# Mutating a nanobody against a sigma-70 region 2 domain

Target, a bacterial RNA polymerase sigma-70 region 2 domain-containing protein: MGDGLMPDIDGLLYTSFLTNNDSKALEALFNKYRDGLILFIYGFVQNIDEAEELMMDTFAVLVSGTACYKEKANASFKTWLYTIAKNQALLCLRKRKFIFISPDKEFLNNLEADECHQPVAELLKNERNTHLYRAMKSIDPCYRQALFLLFFENMKPEQISRIIKKNIKQTYNILARGKESLRIAYERTAK

Starting nanobody (VHH): EVQLVESGGGVVQPGGSLRLSCAASGFSSRIYFMYWYRQAAGIERELIAAITINGPTDYVDSVKGRFTISRDNSENTMYLQMNSLRAEDTGLYYCATASYSLYSPRPAYWGQGTLVTVSS

Computed backbone of the complex, before any changes:
Amino acid sequence: MGDGLMPDIDGLLYTSFLTNNDSKALEALFNKYRDGLILFIYGFVQNIDEAEELMMDTFAVLVSGTACYKEKANASFKTWLYTIAKNQALLCLRKRKFIFISPDKEFLNNLEADECHQPVAELLKNERNTHLYRAMKSIDPCYRQALFLLFFENMKPEQISRIIKKNIKQTYNILARGKESLRIAYERTAK
Amino acid sequence: EVQLVESGGGVVQPGGSLRLSCAASGFSSRIYFMYWYRQAAGIERELIAAITINGPTDYVDSVKGRFTISRDNSENTMYLQMNSLRAEDTGLYYCATASYSLYSPRPAYWGQGTLVTVSS
């Protein structure tokens, strides 16, 4: 069992932005989370340009001050930020379903999607991360988001459970099954 | 050259109060984050309170409502007012600061610690 909750340093930076107009605090948060957010969102939308836009939209929510940051019960700034990012990605997917797309436009969109893999590799920084991320794309989406938060964002199961909206027991199950599925996928693609 | 010197520790009975001070010297630029850490015997050092240069503060739940962190930027001095002390508050209390960069809030400088003993 841990020592209880820790002070939330990133939450302090955000509070400093909101209450003292500390633009450098927001810049520090942006620089810290930019690449991770893009990678997380990309796992939903599969389009790097859209992922970058949705990351910027996530920070636009922060700048507007319309969303309340809350520190109560397992709600760290990082957990809250990724919840906003997931919501932005899901809204984007919902809008795609309601937009009429001609066969020619859909074909062109599919061609553009083929280019996204190389820009994503630059965000991953090294071959090991690239291989891990690629293996995660081949497993069930419900495992993918949880494992990303675990391995790339080093989140605890309690934080992950809030983002994926499962209880802690379900979250441990998802992580366990996901790790096994990932191991198989990683070995299959390592050759 | 950079120094953090804690003071104000001592022996106190449960329910009592202590005020810790941390004087920072030798820094060439502003100190953005200042921290109090606590270390009980046999346990790793834990962050219990943090304060920004602009005033916002945060605490671990076990000390919220009992401890108050504050700072005087003109003196580069930080304080921890500890009220309603309990036996589990016994330990070595460290002052720490991050570097002057907001990008990396990780502690970079540490004091030697001041001992707080709460005994019945």
């Amino acid at each position: 069992m841990g020592d209880g909750l820790m002070p939330d340093i990133d939450g302090l930076l955000y509070t400093s932005f909101l209450t003292n107009n500390d633009s450098k605090a927001l810049e520090a948060l942006f620089n810290k989370y930019r690449d991770g957010l893009i990678l997380f969102i990309y796992g939903f939308v599969q389009n790097i340009d859209e992922a970058e836009e949705l990351m910027m939209d996530t920070f636009a929510v922060l700048v507007s001050g319309t969303a309340c940051y809350k520190e109560k019960a397992n709600a760290s700034f990082k957990t809250w930020l990724y919840t906003i990012a997931k919501n932005q990605a899901l809204l984007c997917l919902r809008k795609r379903k309601f937009i009429f797309i001609s066969p020619d436009k859909e074909f062109l969109n599919n061609l553009e999607a083929d280019e996204c893999h190389q820009p994503v590799a630059e965000l991953l920084k090294n071959e090991r991360n690239t291989h891990l991320y690629r293996a995660m794309k081949s497993i069930d989406p419900c495992y993918r988001q949880a494992l990303f938060l675990l391995f790339f964002e080093n989140m605890k199961p309690e934080q992950i459970s809030r983002i994926i909206k499962k209880n802690i027991k379900q979250t441990y199950n998802i992580l366990a099954r996901g790790k096994e599925s990932l191991r198989i996928a990683y070995e299959r693609t390592a050759k | 050259e950079v120094q953090l010197v804690e003071s104000g520790g001592g022996v106190v009975q449960p329910g009592g109060s202590l005020r810790l001070s941390c004087a920072a010297s030798g820094f060439s630029s502003r100190i953005y984050f200042m921290y109090w850490y606590r270390q009980a015997a046999g346990i790793e050092r834990e962050l219990i309170a943090a304060i920004t240069i602009n005033g916002p503060t945060d605490y671990v739940d076990s000390v919220k409502g009992r401890f108050t962190i504050s700072r005087d930027n003109s003196e580069n001095t930080m304080y921890l007012q500890m009220n309603s002390l309990r036996a589990e508050d016994t330990g070595l209390y460290y002052c720490a600061t991050a570097s002057y960069s907001l990008y990396s809030p990780r502690p970079a400088y540490w004091g030697q610690g001041t001992l707080v003993t709460v005994s019945s």

The site is mostly helical. It includes the target's hydrophobic Ile9, Leu12 and Leu13, polar Thr15, Ser16 and Asn20, and charged Asp10, Asp22, Lys24 and Lys32. Residues are numbered sequentially along each chain, without an antibody numbering scheme.

All structures and binding outcomes here are computed, not measured. Each candidate is built on the best design so far and compared with it.

## I31D + F33L + P56V

The starting nanobody has no reliable placement on the target, so its contacts are unknown. What follows from changing Ile31 and Phe33 in CDR1 to aspartate and leucine, and Pro56 in CDR2 to valine?

Predicted binding is stronger, and all three mutations carry forward. Asp31 forms a salt bridge with target Lys24, Leu33 meets target Leu13, and Val56 rests against target Leu12, Thr15 and Ser16. Charge pairing and hydrophobic fit may both contribute, but no single mutation can take the credit.

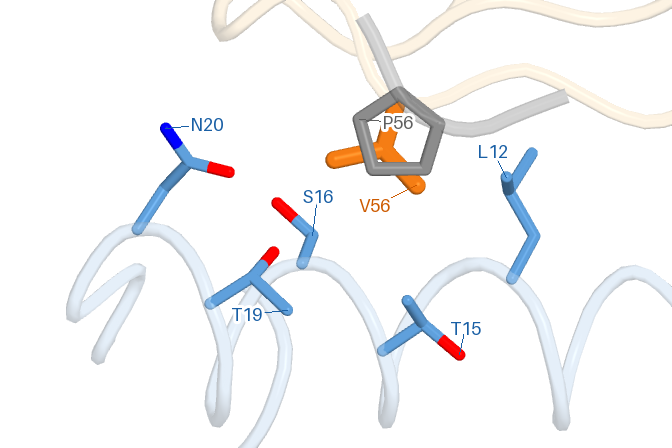
P56V beside target Leu12, Thr15 and Ser16, with the old side chain gray, the new one orange and target residues blue. Throughout, dashed lines are the polar contacts of just the one model drawn; the text counts only contacts that most of the models share.

## A50L + T52V + Y103E

In CDR2, Ala50 grazes target Ile9 and Leu12, while Thr52 lies against target Leu12 and Ser16. In CDR3, Tyr103 contacts target Lys32. How do leucine, valine and glutamate fare in their respective places?

Computed binding goes down sharply, and no dependable binding mode remains. Crowding at 50, a lost hydroxyl at 52 or a lost ring at 103 could each be responsible.

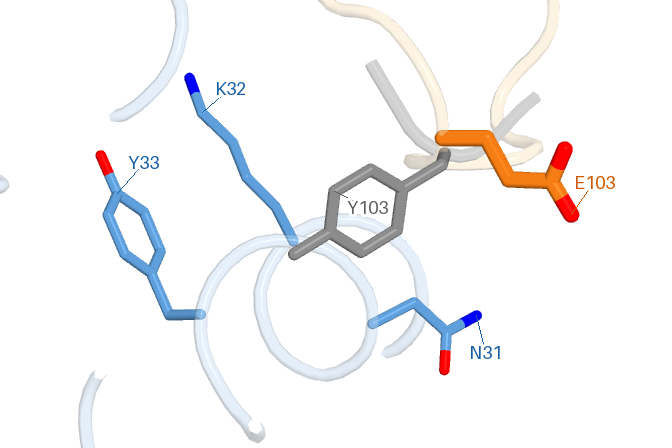
Y103E laid onto the earlier design's pose, near target Asn31, Lys32 and Tyr33.

## Y103I

What if only the binder's Tyr103, which leans on target Lys32, changes to isoleucine?

This candidate underperforms in silico. Ile103 keeps no consistent contact with the target, suggesting that a short hydrophobic side chain cannot match the ring's reach toward the lysine.

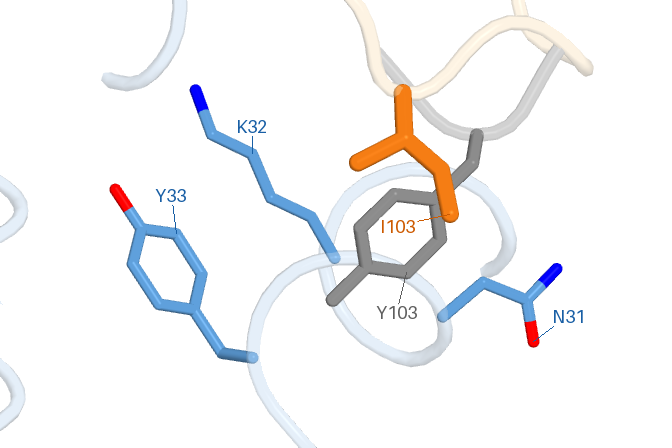
Y103I with target Asn31, Lys32 and Tyr33.

## T52Q

The binder's Thr52 sits against target Leu12 and Ser16. How does glutamine, also polar but longer, compare?

Predicted binding is much weaker. The nanobody can no longer be placed with confidence, perhaps because there is too little room against the helix for a longer side chain.

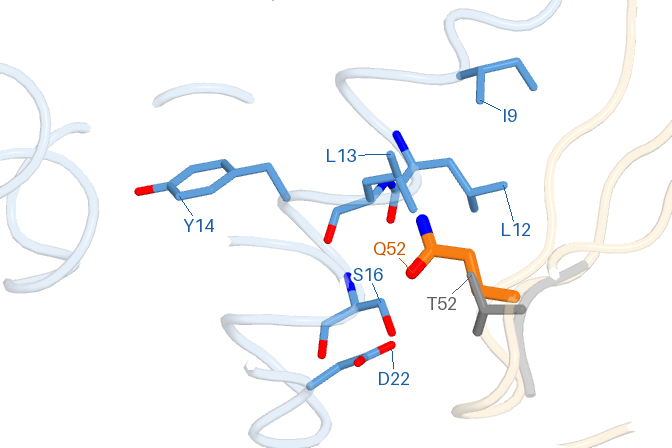
T52Q overlaid on the earlier pose, with target Leu12, Leu13 and Ser16.

## D31Q + T52L + P105L

The binder's Asp31 pairs with target Lys24, its Thr52 contacts target Leu12 and Ser16, and Pro105 in CDR3 brushes target Lys32. What do glutamine at 31 and leucines at 52 and 105 do?

Together they are expected to hurt badly, leaving no credible pose. Crowding at 52 would agree with T52Q, although the lost charge or a loosened CDR3 could also matter.

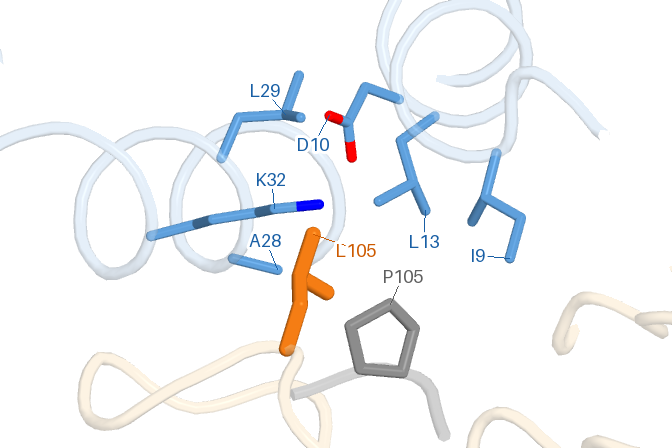
P105L with target Ile9, Asp10, Leu13 and Lys32.

## Y100F

Tyr100 in CDR3 lies against target Leu13, Lys24 and Ala25 and hydrogen-bonds to target Asp22. What happens with phenylalanine, the same ring without the hydroxyl?

The mutation is predicted to be very harmful. The pose becomes uncertain, which suggests that the hydroxyl's bond to Asp22 helps anchor the loop.

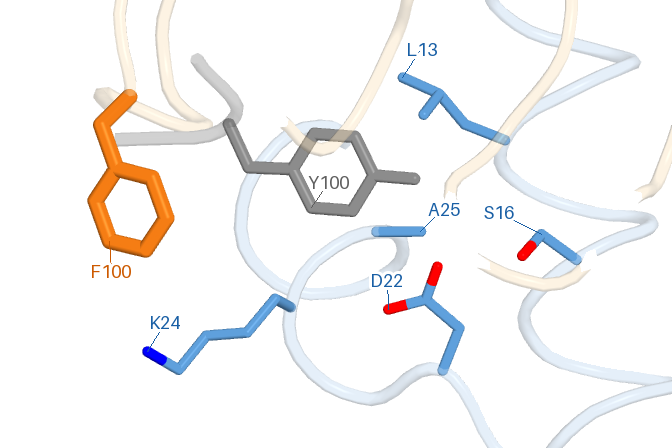
Y100F superimposed on the earlier pose, with target Leu13, Asp22, Lys24 and Ala25.

## Y103S

The binder's Tyr103 rests on target Lys32. How does serine, a hydroxyl without the ring, perform there?

Computed binding goes down. Ser103 makes no lasting target contact, and the binder's Asp31 loses its contact and salt bridge with target Lys24. Serine is probably too short, and the distant loss hints that the nanobody shifts.

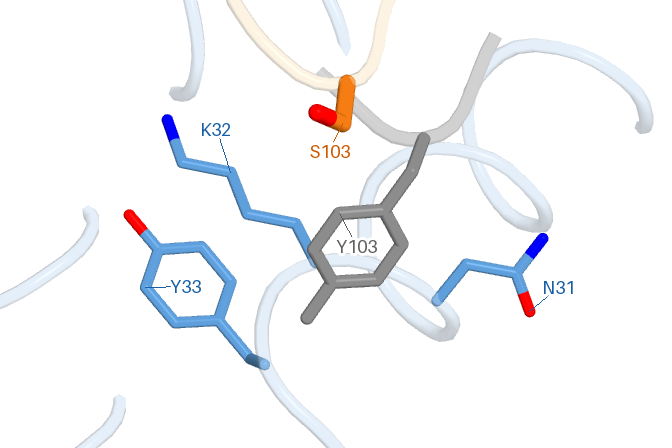
Y103S near target Asn31, Lys32 and Tyr33.

## Y103Q

Glutamine is longer than serine and still polar. What results when it replaces the binder's Tyr103 beside target Lys32?

Predicted binding is weaker. Gln103 only skims target Asn31. Elsewhere, binder Asp61 loses touch with target Leu5, and binder Asp58 approaches the like-charged target Glu71. A flexible amide seems a poor substitute for a broad aromatic face.

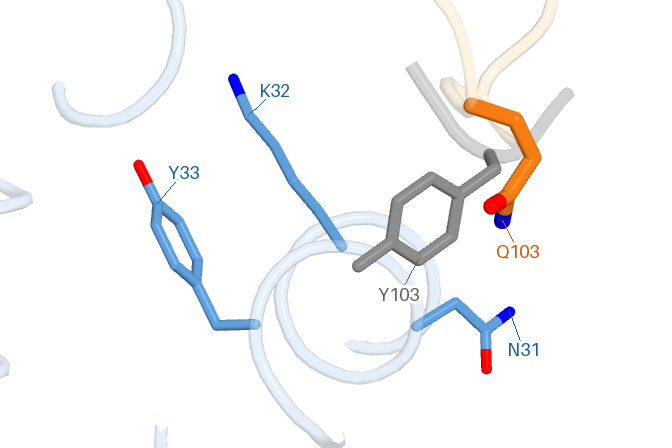
Y103Q alongside target Asn31, Lys32 and Tyr33.

## V56T

The binder's Val56 touches target Leu12, Thr15 and Ser16. What does threonine, similar in shape but bearing a hydroxyl, change?

It is predicted to be harmless but no improvement, so valine stays. Thr56 keeps those contacts and hydrogen-bonds to target Ser16 and Asn20. Binder Thr52 also bonds to Ser16, and binder Asn54 meets target Asp22. These gains may be offset as binder Asp31 loses its salt bridge to target Lys24 and binder Asp58 nears target Glu71.

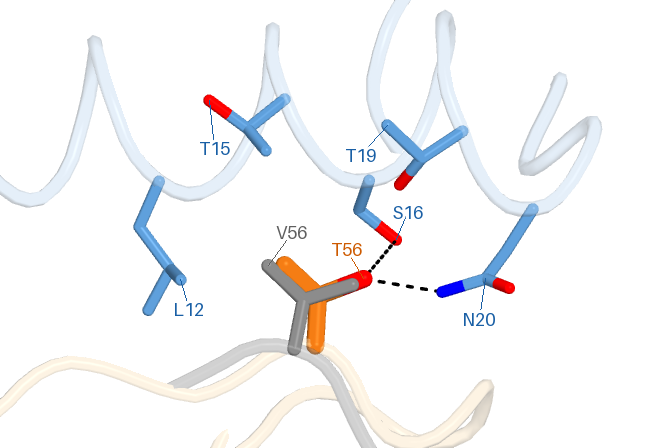
V56T with target Leu12, Thr15, Ser16 and Asn20.

## D31E + V56Y + Y103L

On the binder, Asp31 pairs with target Lys24, Val56 meets target Leu12, Thr15 and Ser16, and Tyr103 contacts target Lys32. What if they become glutamate, tyrosine and leucine?

The candidate underperforms severely in silico, with no trustworthy pose. Losing the ring at 103 fits the earlier results, and bulk at 56 may add a clash, but the three effects cannot be separated.

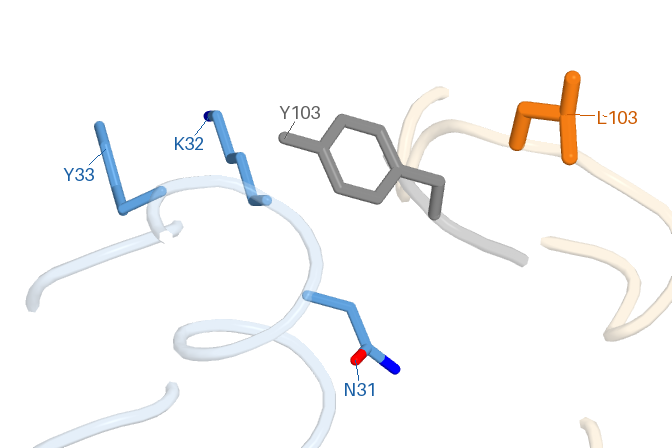
Y103L laid onto the earlier pose, near target Asn31, Lys32 and Tyr33.

## I53S

Ile53 in CDR2 makes glancing contact with target Asp22. How does a small, polar serine fare?

Computed binding goes up, making this the best design so far. Ser53 itself still only grazes Asp22. However, binder Leu33 gains target Ile9, binder Thr52 hydrogen-bonds to target Ser16, and binder Asn54 forms a backbone hydrogen bond with target Asn20. Removing hydrophobic bulk beside a charge may let the loop settle better.

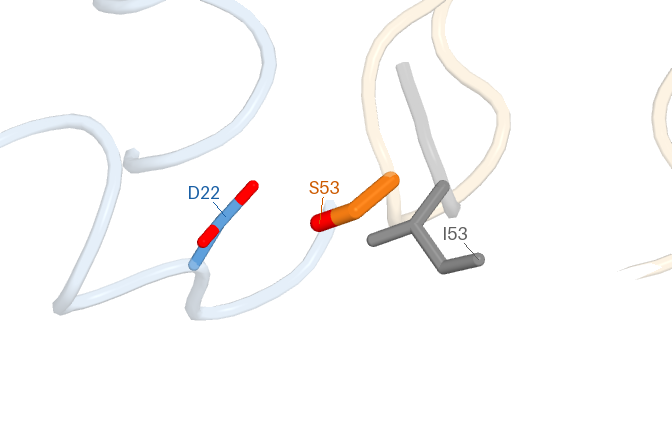
I53S beside target Asp22.

## L33F + S53N + V56G

The binder's Leu33 contacts target Ile9 and Leu13, its Ser53 brushes target Asp22, and its Val56 meets target Leu12, Thr15, Ser16 and Asn20. What comes of phenylalanine, asparagine and glycine, respectively?

Predicted binding is far weaker, and the placement turns unreliable. Glycine removes a contacting side chain and the larger residues may crowd the interface, though none is tested alone.

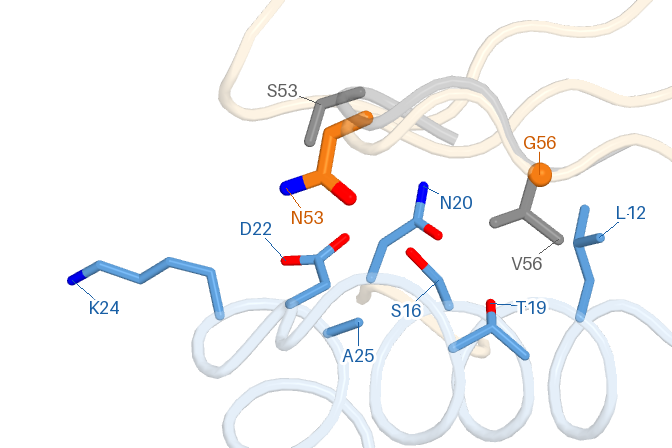
V56G and S53N overlaid on the earlier pose, with target Leu12, Ser16, Asn20 and Asp22.

## I51W

Ile51 in CDR2 has only marginal contact with target Leu12. What does a large tryptophan do here?

It is expected to hurt greatly. No convincing pose emerges, and target contacts do not explain why. The ring might disturb the nanobody's own packing beneath CDR2.

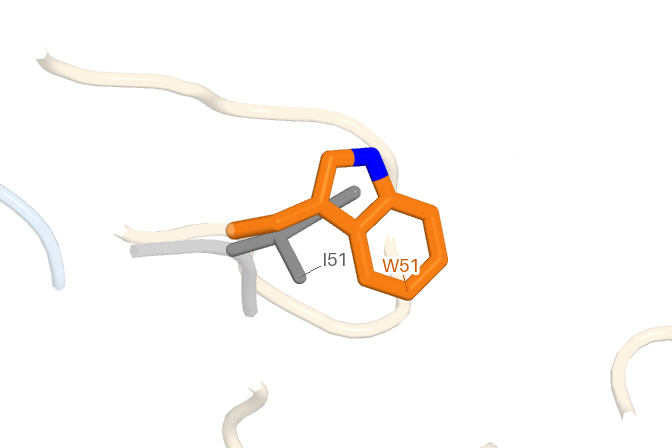
I51W, with no target residue close enough to be drawn.

## Y100K

The binder's Tyr100 now contacts target Leu13, Lys24, Ala25 and Ala28 and hydrogen-bonds to target Asp22. How does a positively charged lysine compare?

Computed binding drops steeply, and the complex has no well-defined arrangement. Lysine could in principle pair with Asp22, but this result and Y100F suggest that the position needs both ring and hydroxyl.

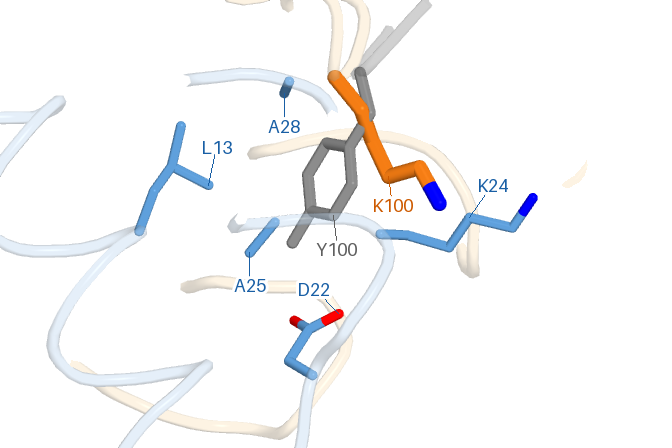
Y100K superimposed on the earlier pose, with target Leu13, Asp22, Lys24 and Ala28.

## N54G

Asn54 in CDR2 rests against target Asn20 and Asp22, with a backbone hydrogen bond to Asn20. What happens when glycine removes its side chain?

The mutation is predicted to be helpful and is kept. Gly54 makes backbone hydrogen bonds with both Asn20 and Asp22, perhaps because glycine allows a closer turn. Binder Thr52 gains target Leu13, and binder Asp58 gains target Leu12. These gains apparently outweigh binder Asp31 nearing the like-charged Asp22 and binder Pro105 leaving target Lys32.

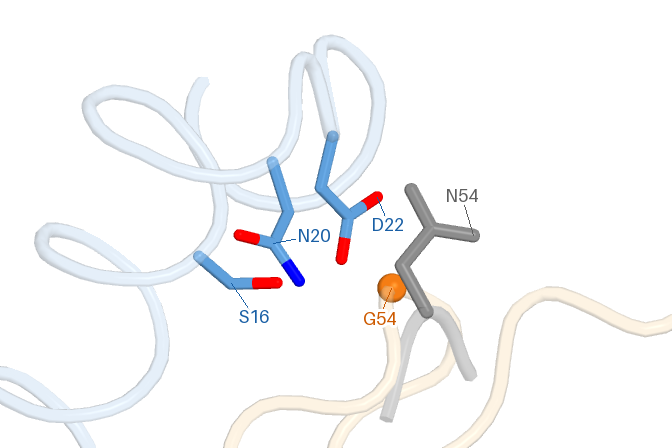
N54G with target Ser16, Asn20 and Asp22.

## I31D + F33L + I53S + N54G + P56V

The best design overall carries these five mutations: EVQLVESGGGVVQPGGSLRLSCAASGFSSRDYLMYWYRQAAGIERELIAAITSGGVTDYVDSVKGRFTISRDNSENTMYLQMNSLRAEDTGLYYCATASYSLYSPRPAYWGQGTLVTVSS

It far outperforms the starting nanobody in silico, and its interface is predicted with confidence.

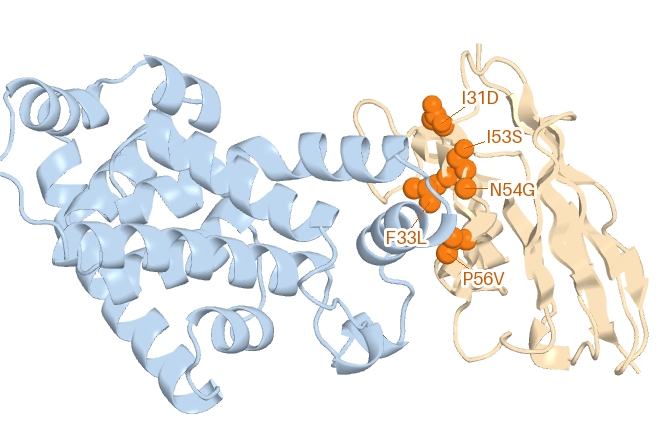
The whole final complex, with the target pale blue, the binder pale orange and side chains that differ from the start as orange spheres.

## What does this target want from a binder?

The predictions favor covering the target's Ile9, Leu12 and Leu13 with nonpolar surface, supplied in part by the binder's Leu33, Tyr35, Val56, Pro105 and framework Leu47.

They also favor two CDR3 tyrosines. In the final model, Tyr100 hydrogen-bonds to target Asp22, while Tyr103 spans target Ile9, Leu13, Ala28 and Lys32 and hydrogen-bonds to target Asp10. In CDR1, Asp31 still touches target Lys24, though without the salt bridge, and its individual value is untested.

Facing target Ser16, Asn20 and Asp22, CDR2 fares best with compact residues: threonine at 52, serine at 53, glycine at 54, and valine or threonine at 56. The predictions argue against tryptophan at 51, longer side chains at 52, and replacing either Tyr100 or Tyr103.